The starting design was a 124-residue nanobody set against a Pseudoalteromonas protein annotated as containing a signal transduction histidine kinase internal region domain. All structures and binding effects described here were computed, and none was measured.

Target sequence: MFEKNAEAPLNPHFLFNSMNAIRYMIFENQDLASDLLGKLAELIRYQLNDGVTNTSFSDDLTQLEHLLDLEALRLEERFTLTKNLSKLVSPHPLPCSVLLPLVEYVFIKKDIYSVSHNNLVISTKEAGSALVFTLNLTQSPKIKSGDLPLDNLIEQLGMGNICSATQTCDANTYTMELTFNNEY

Starting nanobody: QVQLVESGGGLVQPGGSLRLSCAASGFTVSDYPMGWFRQDPGKEREFVAALDNIDGIGAYADSVKGRFTISRDNAKNTLYLQMNNPKPEDTAVYYCARSSRYPNVNYILMYAYWGQGTQVTVSS

The predicted pose of the binder on its target:
């Protein structure tokens, strides 16, 4: 979260809603409930044990995946998640978490909880020494137009020298592309 | 009611090709994410490929990217896995699966219905 919103995933709304969704899942699918509870615990540990500082792209992406799996549980049929993630040759050191807070910001500003359907695709690729993360969010009904202040957010995180962003917003699809250089 | 029947398995040479089919009944294949998973004896099932129900976007495990293609034929209510340039490491029982009401395409525990499997053997 940014400025006064830099405390996810310890956001009480997310935590309580995720725990409640898992609790109800126990009666439907115990293996899924157990696995998601583990992911929630890992996500909480990441924030509490200074995991958000002196981390890696690989670790930050794993925690983002945990967040997304929990959101898919909470939103059910209103959220379709697809991951096209590459196995990284190295973890790509990062001085702080960047994927988690930026994606949470996108979710807030695109109001994913209020639309009829969200189709989210995340992907990664390595291009030479650069690592690229891409998020595609397609919403039904129409996605709200407007760019997000990604450069300002990245600078607030202290990541302006490491990460750059581009974005597009078509009628139904928002795309965010983050590029990381190996020279952290 | 929901049934998934795999076919098309068998012996294939490295560098050849093989197409697996999954005939679905009791639902429409375009209404749910569907995927292919595989398993060696004594090991856990692993994700191979999946297809979302919204835009038809495919997701693939790293080990099969560029070689395998997932697709569906809505008129035949059938899911396919085209296996090009198979390797001995691709030898496994292949399972077709349909998601639960939680459409998380890559997450095996969110798949609720499974076929009985078809054996693929890639000769060395």
């Amino acid at each position: 979260m940014f400025e006064k919103n830099a405390e996810a995933p310890l956001n009480p709304h997310f935590l309580f809603n995720s725990m409640n969704a898992i609790r109800y899942m126990i009666f439907e699918n115990q293996d899924l409930a157990s696995d998601l509870l583990g992911k929630l615990a890992e996500l909480i540990r990441y924030q509490l044990n200074d995991g958000v500082t002196n981390t890696s792209f690989s670790d930050d992406l794993t925690q983002l995946e945990h967040l997304l799996d929990l959101e898919a549980l909470r939103l059910e049929e209103r959220f379709t998640l697809t991951k096209n993630l590459s196995k990284l040759v190295s973890p790509h050191p990062l001085p702080c978490s960047v994927l988690l807070p930026l994606v949470e910001y996108v979710f807030i500003k695109k109001d994913i909880y209020s639309v009829s359907h969200n189709n989210l695709v995340i992907s990664t690729k390595e291009a030479g020494s650069a690592l690229v993360f891409t998020l595609n969010l397609t919403q039904s009904p129409k996605i709200k137009s407007g760019d997000l202040p990604l450069d300002n957010l990245i600078e607030q995180l202290g990541m302006g020298n490491i990460c750059s962003a581009t974005q597009t917003c078509d009628a139904n699809t928002y795309t965010m592309e983050l590029t990381f250089n190996n020279e952290y | 009611q929901v049934q998934l029947v795999e076919s098309g398995g068998g012996l294939v040479q490295p560098g050849g090709s093989l197409r697996l089919s999954c005939a679905a009944s009791g639902f429409t294949v375009s209404d749910y994410p569907m995927g292919w998973f595989r398993q060696d004896p004594g090991k856990e099932r692993e994700f191979v490929a999946a297809l979302d129900n919204i835009d038809g976007i495919g997701a693939y495990a790293d080990s099969v990217k560029g070689r395998f293609t997932i697709s569906r034929d809505n008129a035949k209510n059938t899911l396919y896995l085209q296996m090009n340039n198979p390797k001995p490491e691709d030898t496994a029982v292949y399972y077709c699966a349909r998601s639960s009401r939680y459409p998380n395409v890559n997450y095996i525990l969110m798949y609720a219905y499974w076929g009985q499997g078809t054996q693929v053997t890639v000769s060395s």

Numbering runs sequentially along each chain, without an antibody scheme. CDR3 made most of the contacts. Its Pro103 and Val105 paired backbone to backbone with Leu81 in a target strand, while its Tyr102, Tyr107, Leu109 and Met110 lay against helices bearing Met25, Leu32, Leu36 and Leu73. Binder Arg101 formed salt bridges with target Glu28 and Glu76. CDR2 rested on the target's strands around His117 and Asn119, and the framework touched a target loop at Leu85 and Lys87.

Trial 1, N53H, was predicted to bind more tightly than the start. The asparagine in CDR2 had only grazed target Thr80, whereas the histidine packed against it, so the larger, flat ring probably covered this strand residue better. This variant became the working design.

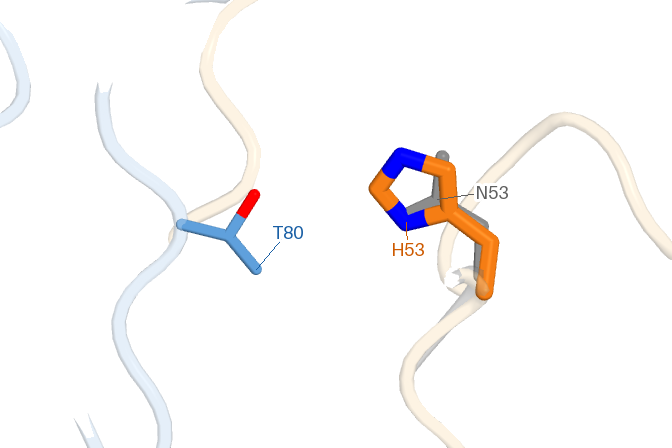
N53H beside target Thr80, with the old side chain in gray, the new one in orange and the target in blue. These views use one predicted model apiece and draw its polar contacts as dashes; some don't hold up in repeat predictions, and the text doesn't count them.

In trial 2, Y107N was predicted to be severely damaging. The tyrosine had lain against target Leu32, Leu36 and Asp69 and hydrogen bonded to Asp35, and without it no reliable binding mode emerged. Asparagine is presumably too short and polar to cover the leucines.

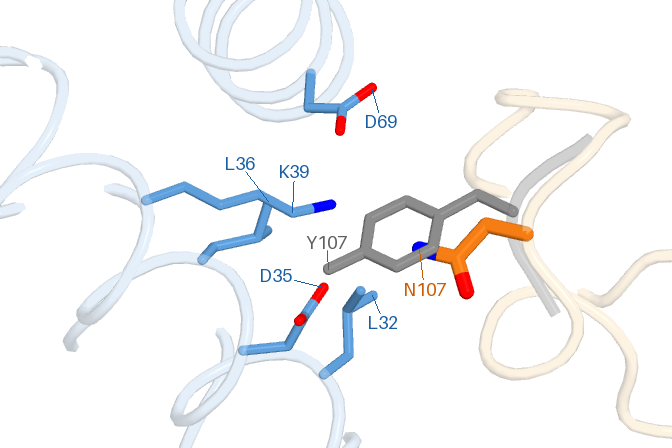
Y107N with target Leu32, Asp35, Leu36 and Asp69.

Trial 3 tried Y107Q, which was also expected to hurt badly and gave no dependable complex. Glutamine reaches one carbon further than asparagine and can donate hydrogen bonds, but apparently could not replace an aromatic face against target Leu32 and Leu36.

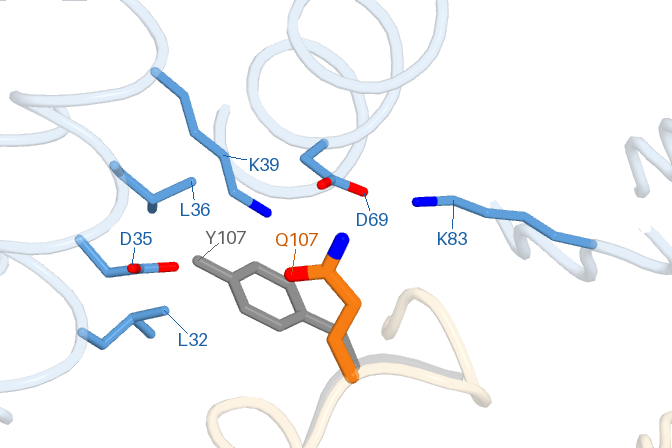
Y107Q laid onto the earlier pose, near target Leu32, Asp35, Leu36 and Asp69.

The trial 4 variant, I54Y/Y102F/V105I, was predicted to bind far more weakly. Binder Ile54 had contacted target His117 and Asn119, Tyr102 had sat against target Met25, Leu73 and Glu76, and Val105 had lain along target Leu81 and Thr82. Added bulk against the strands or the missing hydroxyl at 102 could have been responsible, but the variant could not be placed reliably and the mutations were not separated.

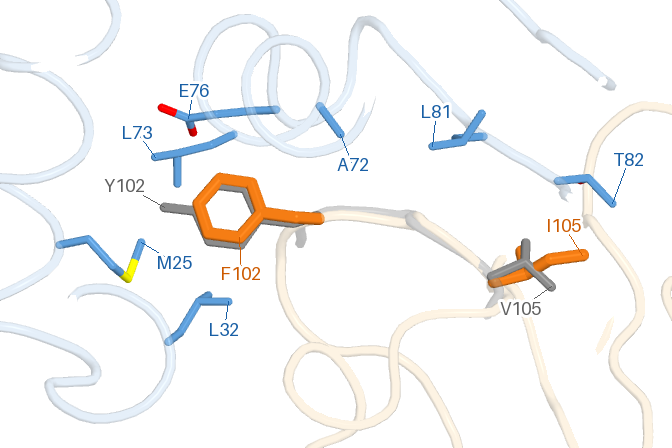
Y102F and V105I with target Met25, Leu73, Glu76, Leu81 and Thr82.

L109I, in trial 5, was predicted to be strongly deleterious. The leucine had fitted against Asp31, Leu32 and Asp35 on a target helix, and its isomer left the binding mode uncertain. Isoleucine is similarly hydrophobic but branches nearer the backbone, which suggests that shape mattered here.

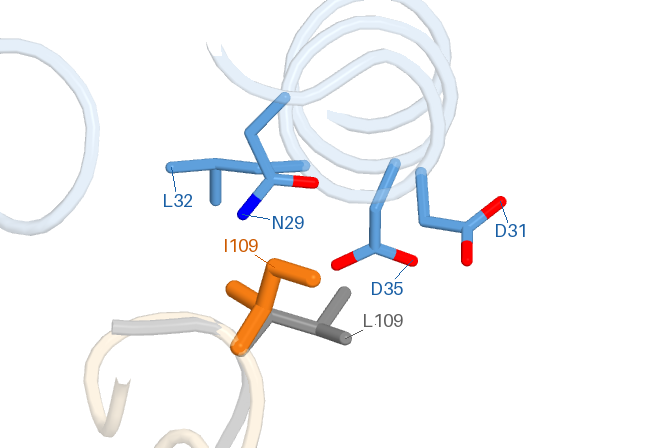
L109I overlaid on the earlier pose, with target Asp31, Leu32 and Asp35.

Trial 6 combined G58A/Y107F/L109A and was expected to hurt greatly, with no trustworthy structure resulting. Binder Gly58 had made a backbone hydrogen bond to target Asn84. Phenylalanine at 107 lacked the hydroxyl that had bonded to target Asp35, and alanine at 109 removed most of a side chain from the same helix. Those losses are plausible causes, though neither was isolated.

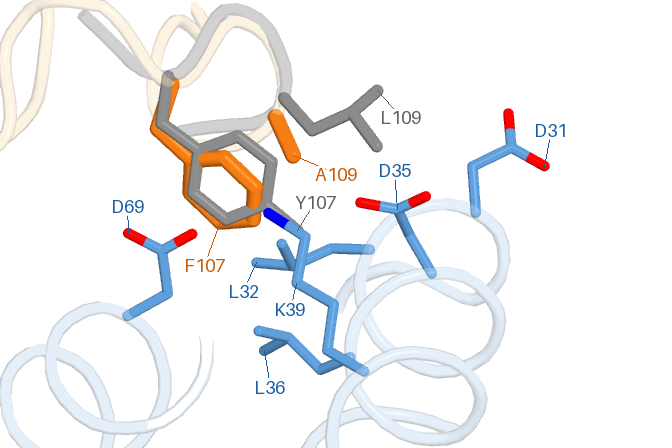
Y107F and L109A on the earlier pose, with target Asp31, Leu32, Asp35 and Leu36.

For N106D in trial 7, the prediction was much weaker binding. The asparagine had rested on target Lys83 and hydrogen bonded to its backbone, while the aspartate variant found no convincing fit. Aspartate has nearly the same shape, so the likely problems were the lost amide donor and a new negative charge near target Glu65 and Asp69.

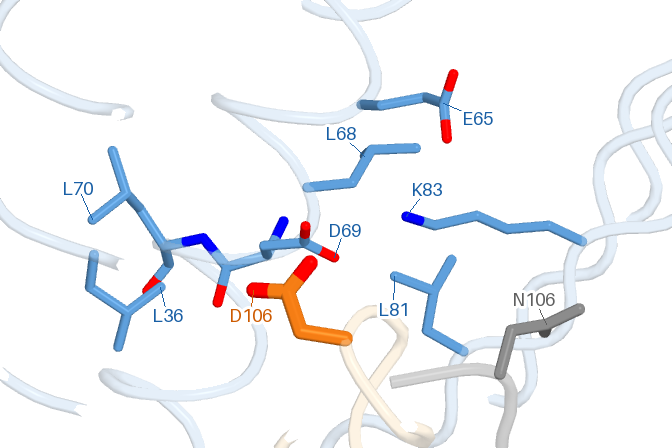
N106D placed on the earlier pose, with target Glu65, Asp69, Leu81 and Lys83.

Trial 8, M110I, was predicted to be highly damaging. Methionine had spanned target Leu32 and Leu73, and a shorter, branched residue may have been unable to reach both, although there was no reliable complex to inspect. The working design still carried only N53H.

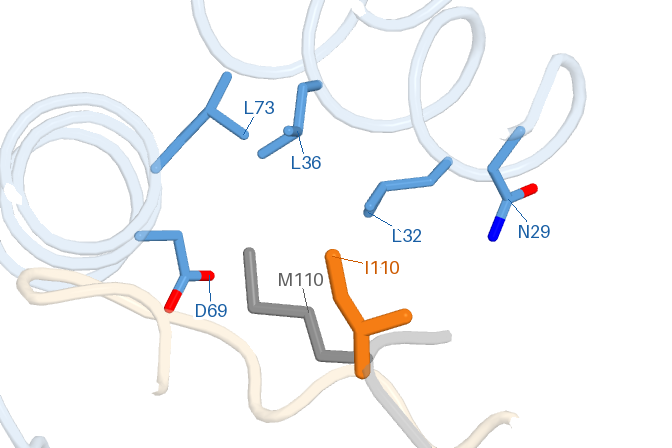
M110I superimposed on the earlier pose, with target Leu32 and Leu73.

Trial 9, P103R, was predicted to be beneficial and was carried forward. Like proline, arginine contacted target Glu77 and Thr80 and kept the backbone pairing with Leu81. Elsewhere, binder Arg101 gained packing against target Glu76 and binder Met110 against target Ala72, while binder Val105 lost its packing on target Leu81. Releasing proline's backbone constraint may have let the loop settle, and a positive charge would suit this acidic edge.

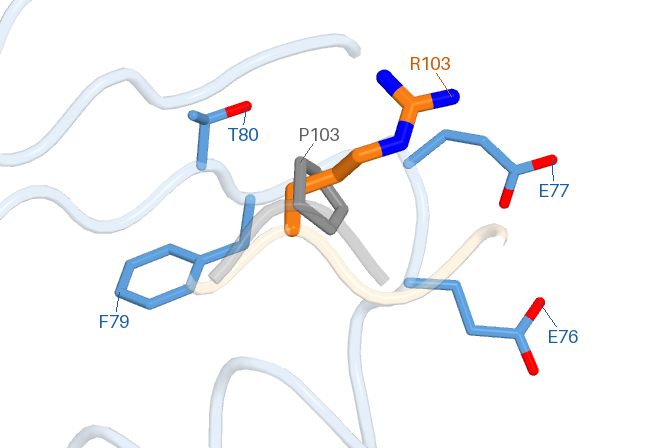
P103R with target Glu76, Glu77, Phe79 and Thr80.

In trial 10, S100G/R101K/Y107N was predicted to bind more weakly than the new working design. Position 100 had no steady contact before or after, and Lys101 kept both salt bridges. Asn107, however, only brushed target Leu32 and Asp35. Some contacts appeared elsewhere, including in CDR2, but binder Leu109 and Met110 drew away from target Asp35 and Ala72, respectively. Losing the tyrosine seems the likeliest cause.

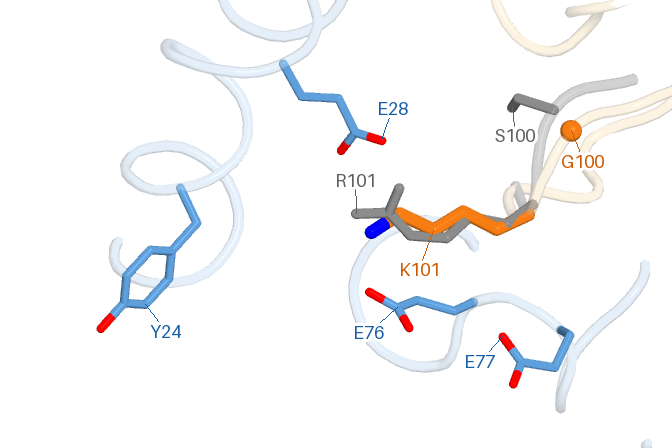
R101K and S100G with target Tyr24, Glu28, Glu76 and Glu77.

Y102W/R103N/L109S, trial 11, was expected to hurt severely, and its placement was unresolved. It put a larger ring where Tyr102 had met target Met25 and Leu73, shortened the side chain over target Glu77 and Thr80, and offered target Leu32 a small polar serine in place of leucine. Any of these could have contributed.

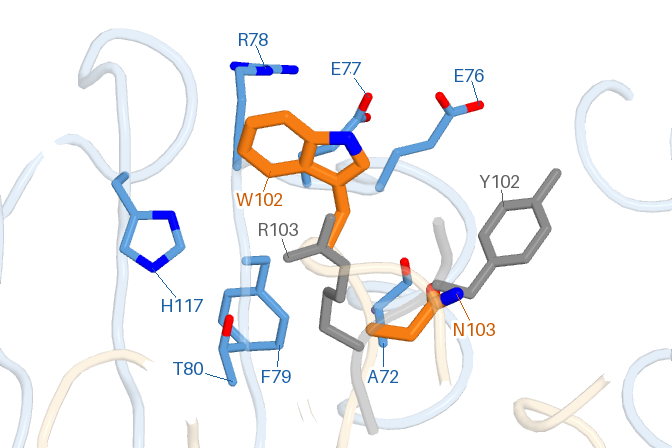
Y102W and R103N laid onto the earlier pose, with target Ala72, Glu76, Glu77 and Thr80.

Trial 12 made R101K alone, which was predicted to be neutral. Lysine kept the salt bridge to target Glu76 and the backbone bond to Glu77. It lost the bridge to target Glu28, which gained a hydrogen bond from binder Tyr102. Either positive residue seemed adequate here, and the working design kept arginine.

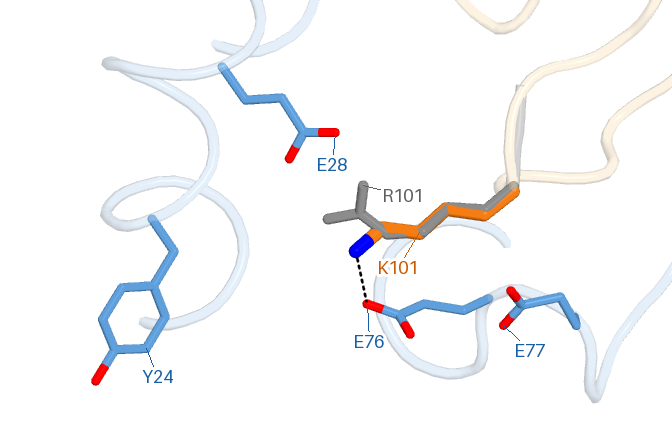
R101K with target Glu28, Glu76 and Glu77.

Trial 13 applied Y107N alone to the design containing Arg103, and it was predicted to bind far more weakly. With the ring gone from target Leu32 and Leu36, there was again no credible complex. The contacts do not explain why the same mutation cost less in the trial 10 combination.

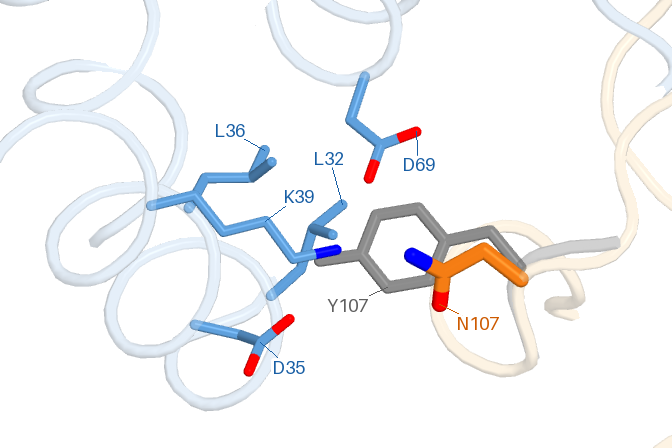
Y107N overlaid on the earlier pose, with target Leu32, Asp35, Leu36 and Asp69.

In trial 14, D52T/R103N/N104K was predicted to be very deleterious, leaving no clear binding mode. Binder Asp52 had only skimmed the target strands, Arg103 had covered target Glu77 and Thr80, and Asn104 had hydrogen bonded to target Asp69 while touching Leu81. Lysine might look a good partner for that aspartate, but may have been too long for the space. The other two mutations could also have been responsible.

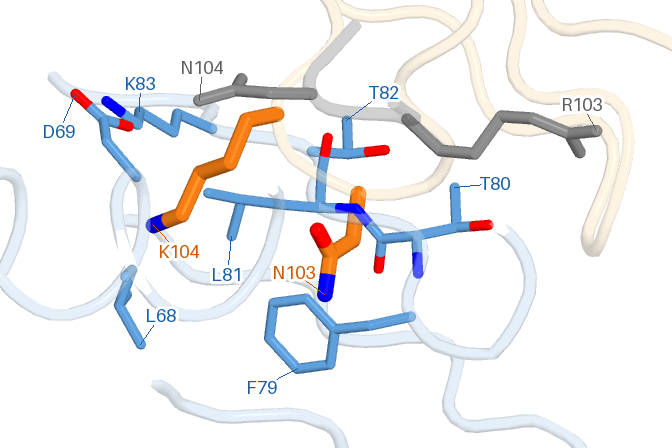
R103N and N104K on the earlier pose, with target Asp69, Thr80 and Leu81.

Y102H, in trial 15, was expected to hurt a great deal. The tyrosine had packed against target Met25, Leu73 and Glu76, and the variant could not be positioned with confidence. A smaller, more polar ring was probably a poor match for the methionine and leucine.

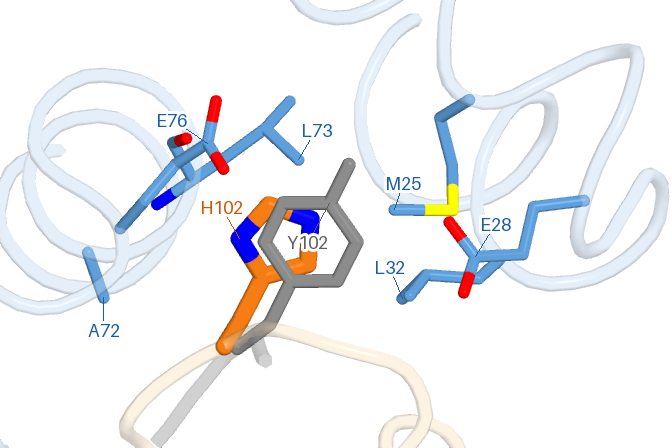
Y102H with target Met25, Glu28, Leu73 and Glu76.

Trial 16, D55N/G58A/R103Y, was predicted to be advantageous, and all three mutations entered the working design. Asn55 gave up the aspartate's hydrogen bond to target Asn119, which bonded to binder Asp52 instead. Ala58 kept the backbone bond to target Asn84, and Tyr103 kept arginine's contacts with target Glu77, Thr80 and Leu81. Binder Ile57 also gained packing on target Val121, and binder Tyr102 a hydrogen bond to target Glu28. No single mutation can take the credit, but a positive charge at 103 was evidently not required.

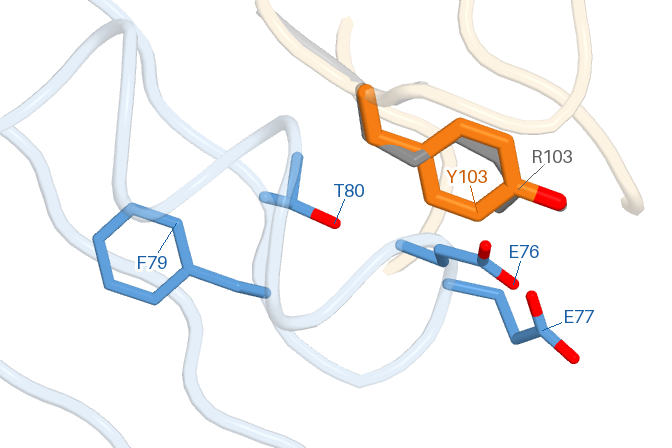
R103Y with target Glu76, Glu77, Phe79 and Thr80.

With H53N/I57V/Y107S in trial 17, the nanobody was predicted to bind much more weakly. Asn53 hydrogen bonded to target Thr80 where histidine had packed, and Val57 still reached target Val121. Ser107 made no steady contact, whereas the tyrosine had covered target Leu32, Leu36 and Asp69 and bonded to both Asp35 and Lys39. Binder Met110 also lost target Ala72. The loss at 107 probably dominated, though reversing N53H may have added to it.

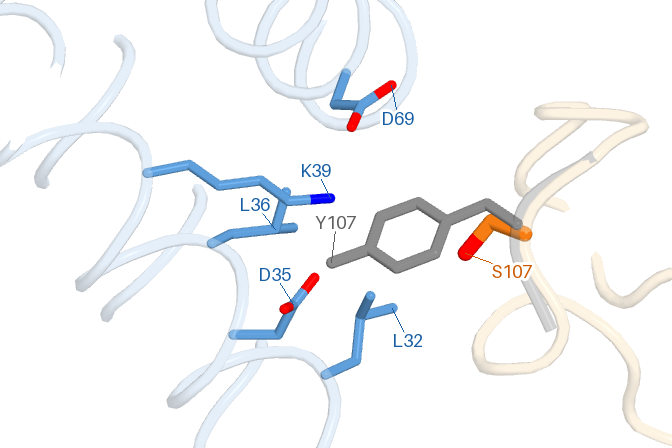
Y107S with target Leu32, Asp35, Leu36, Lys39 and Asp69.

Trial 18, I57L/R101L/L109W, was predicted to be severely damaging and yielded no dependable complex. It reshaped the side chain touching target Val121, removed the charge paired with target Glu28 and Glu76, and put a bulky indole where leucine had fitted against target Asp31, Leu32 and Asp35. Lost salt bridges and crowding are both reasonable explanations.

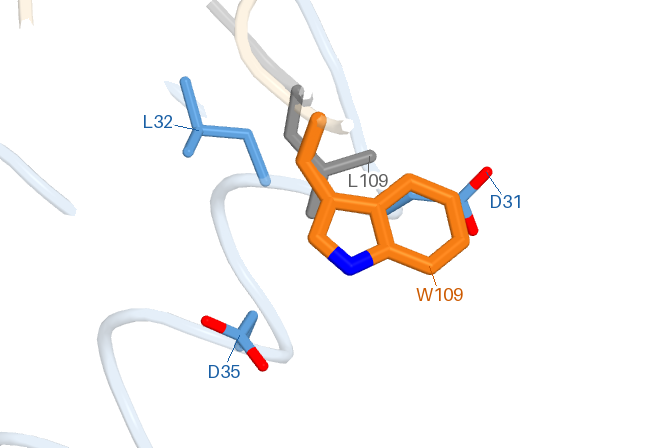
L109W placed on the earlier pose, with target Asp31, Leu32 and Asp35.

The best design overall came from trial 16. It differed from the start by N53H/D55N/G58A/P103Y and was predicted to bind far more tightly, with a confidently modelled interface.

Final nanobody: QVQLVESGGGLVQPGGSLRLSCAASGFTVSDYPMGWFRQDPGKEREFVAALDHINGIAAYADSVKGRFTISRDNAKNTLYLQMNNPKPEDTAVYYCARSSRYYNVNYILMYAYWGQGTQVTVSS

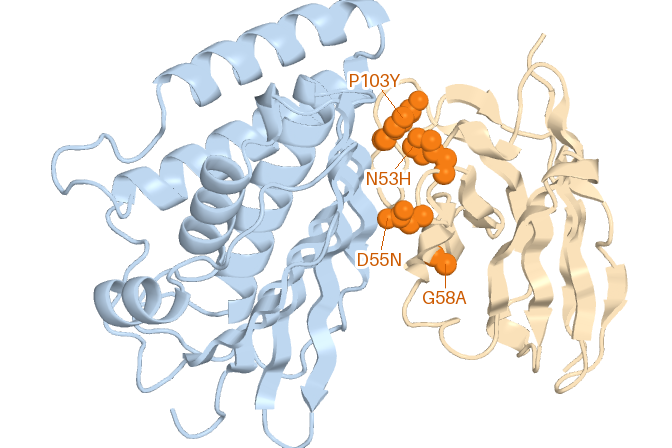
The whole final complex, with the target in pale blue, the binder in pale orange and side chains that differ from the start as orange spheres.

Against this target, the predictions favor a CDR3 that pairs its backbone with the strand at target Leu81 while covering the neighboring helices with well-fitted side chains. On the binder, that means tyrosine at 107, combining a ring for the leucines with a hydroxyl for the charged residues beside them, along with tyrosine at 102, leucine at 109 and methionine at 110. They also favor arginine or lysine at 101 facing the glutamates, a neutral amide at 106 and, less certainly, asparagine at 104.

The room for predicted gains lay in CDR2, where histidine suited position 53, and at 103, where arginine or tyrosine preserved the backbone pairing. The changes to avoid are smaller polar residues at 102 or 107, a negative charge at 106, and isoleucine at 109 or 110, however conservative that swap may look.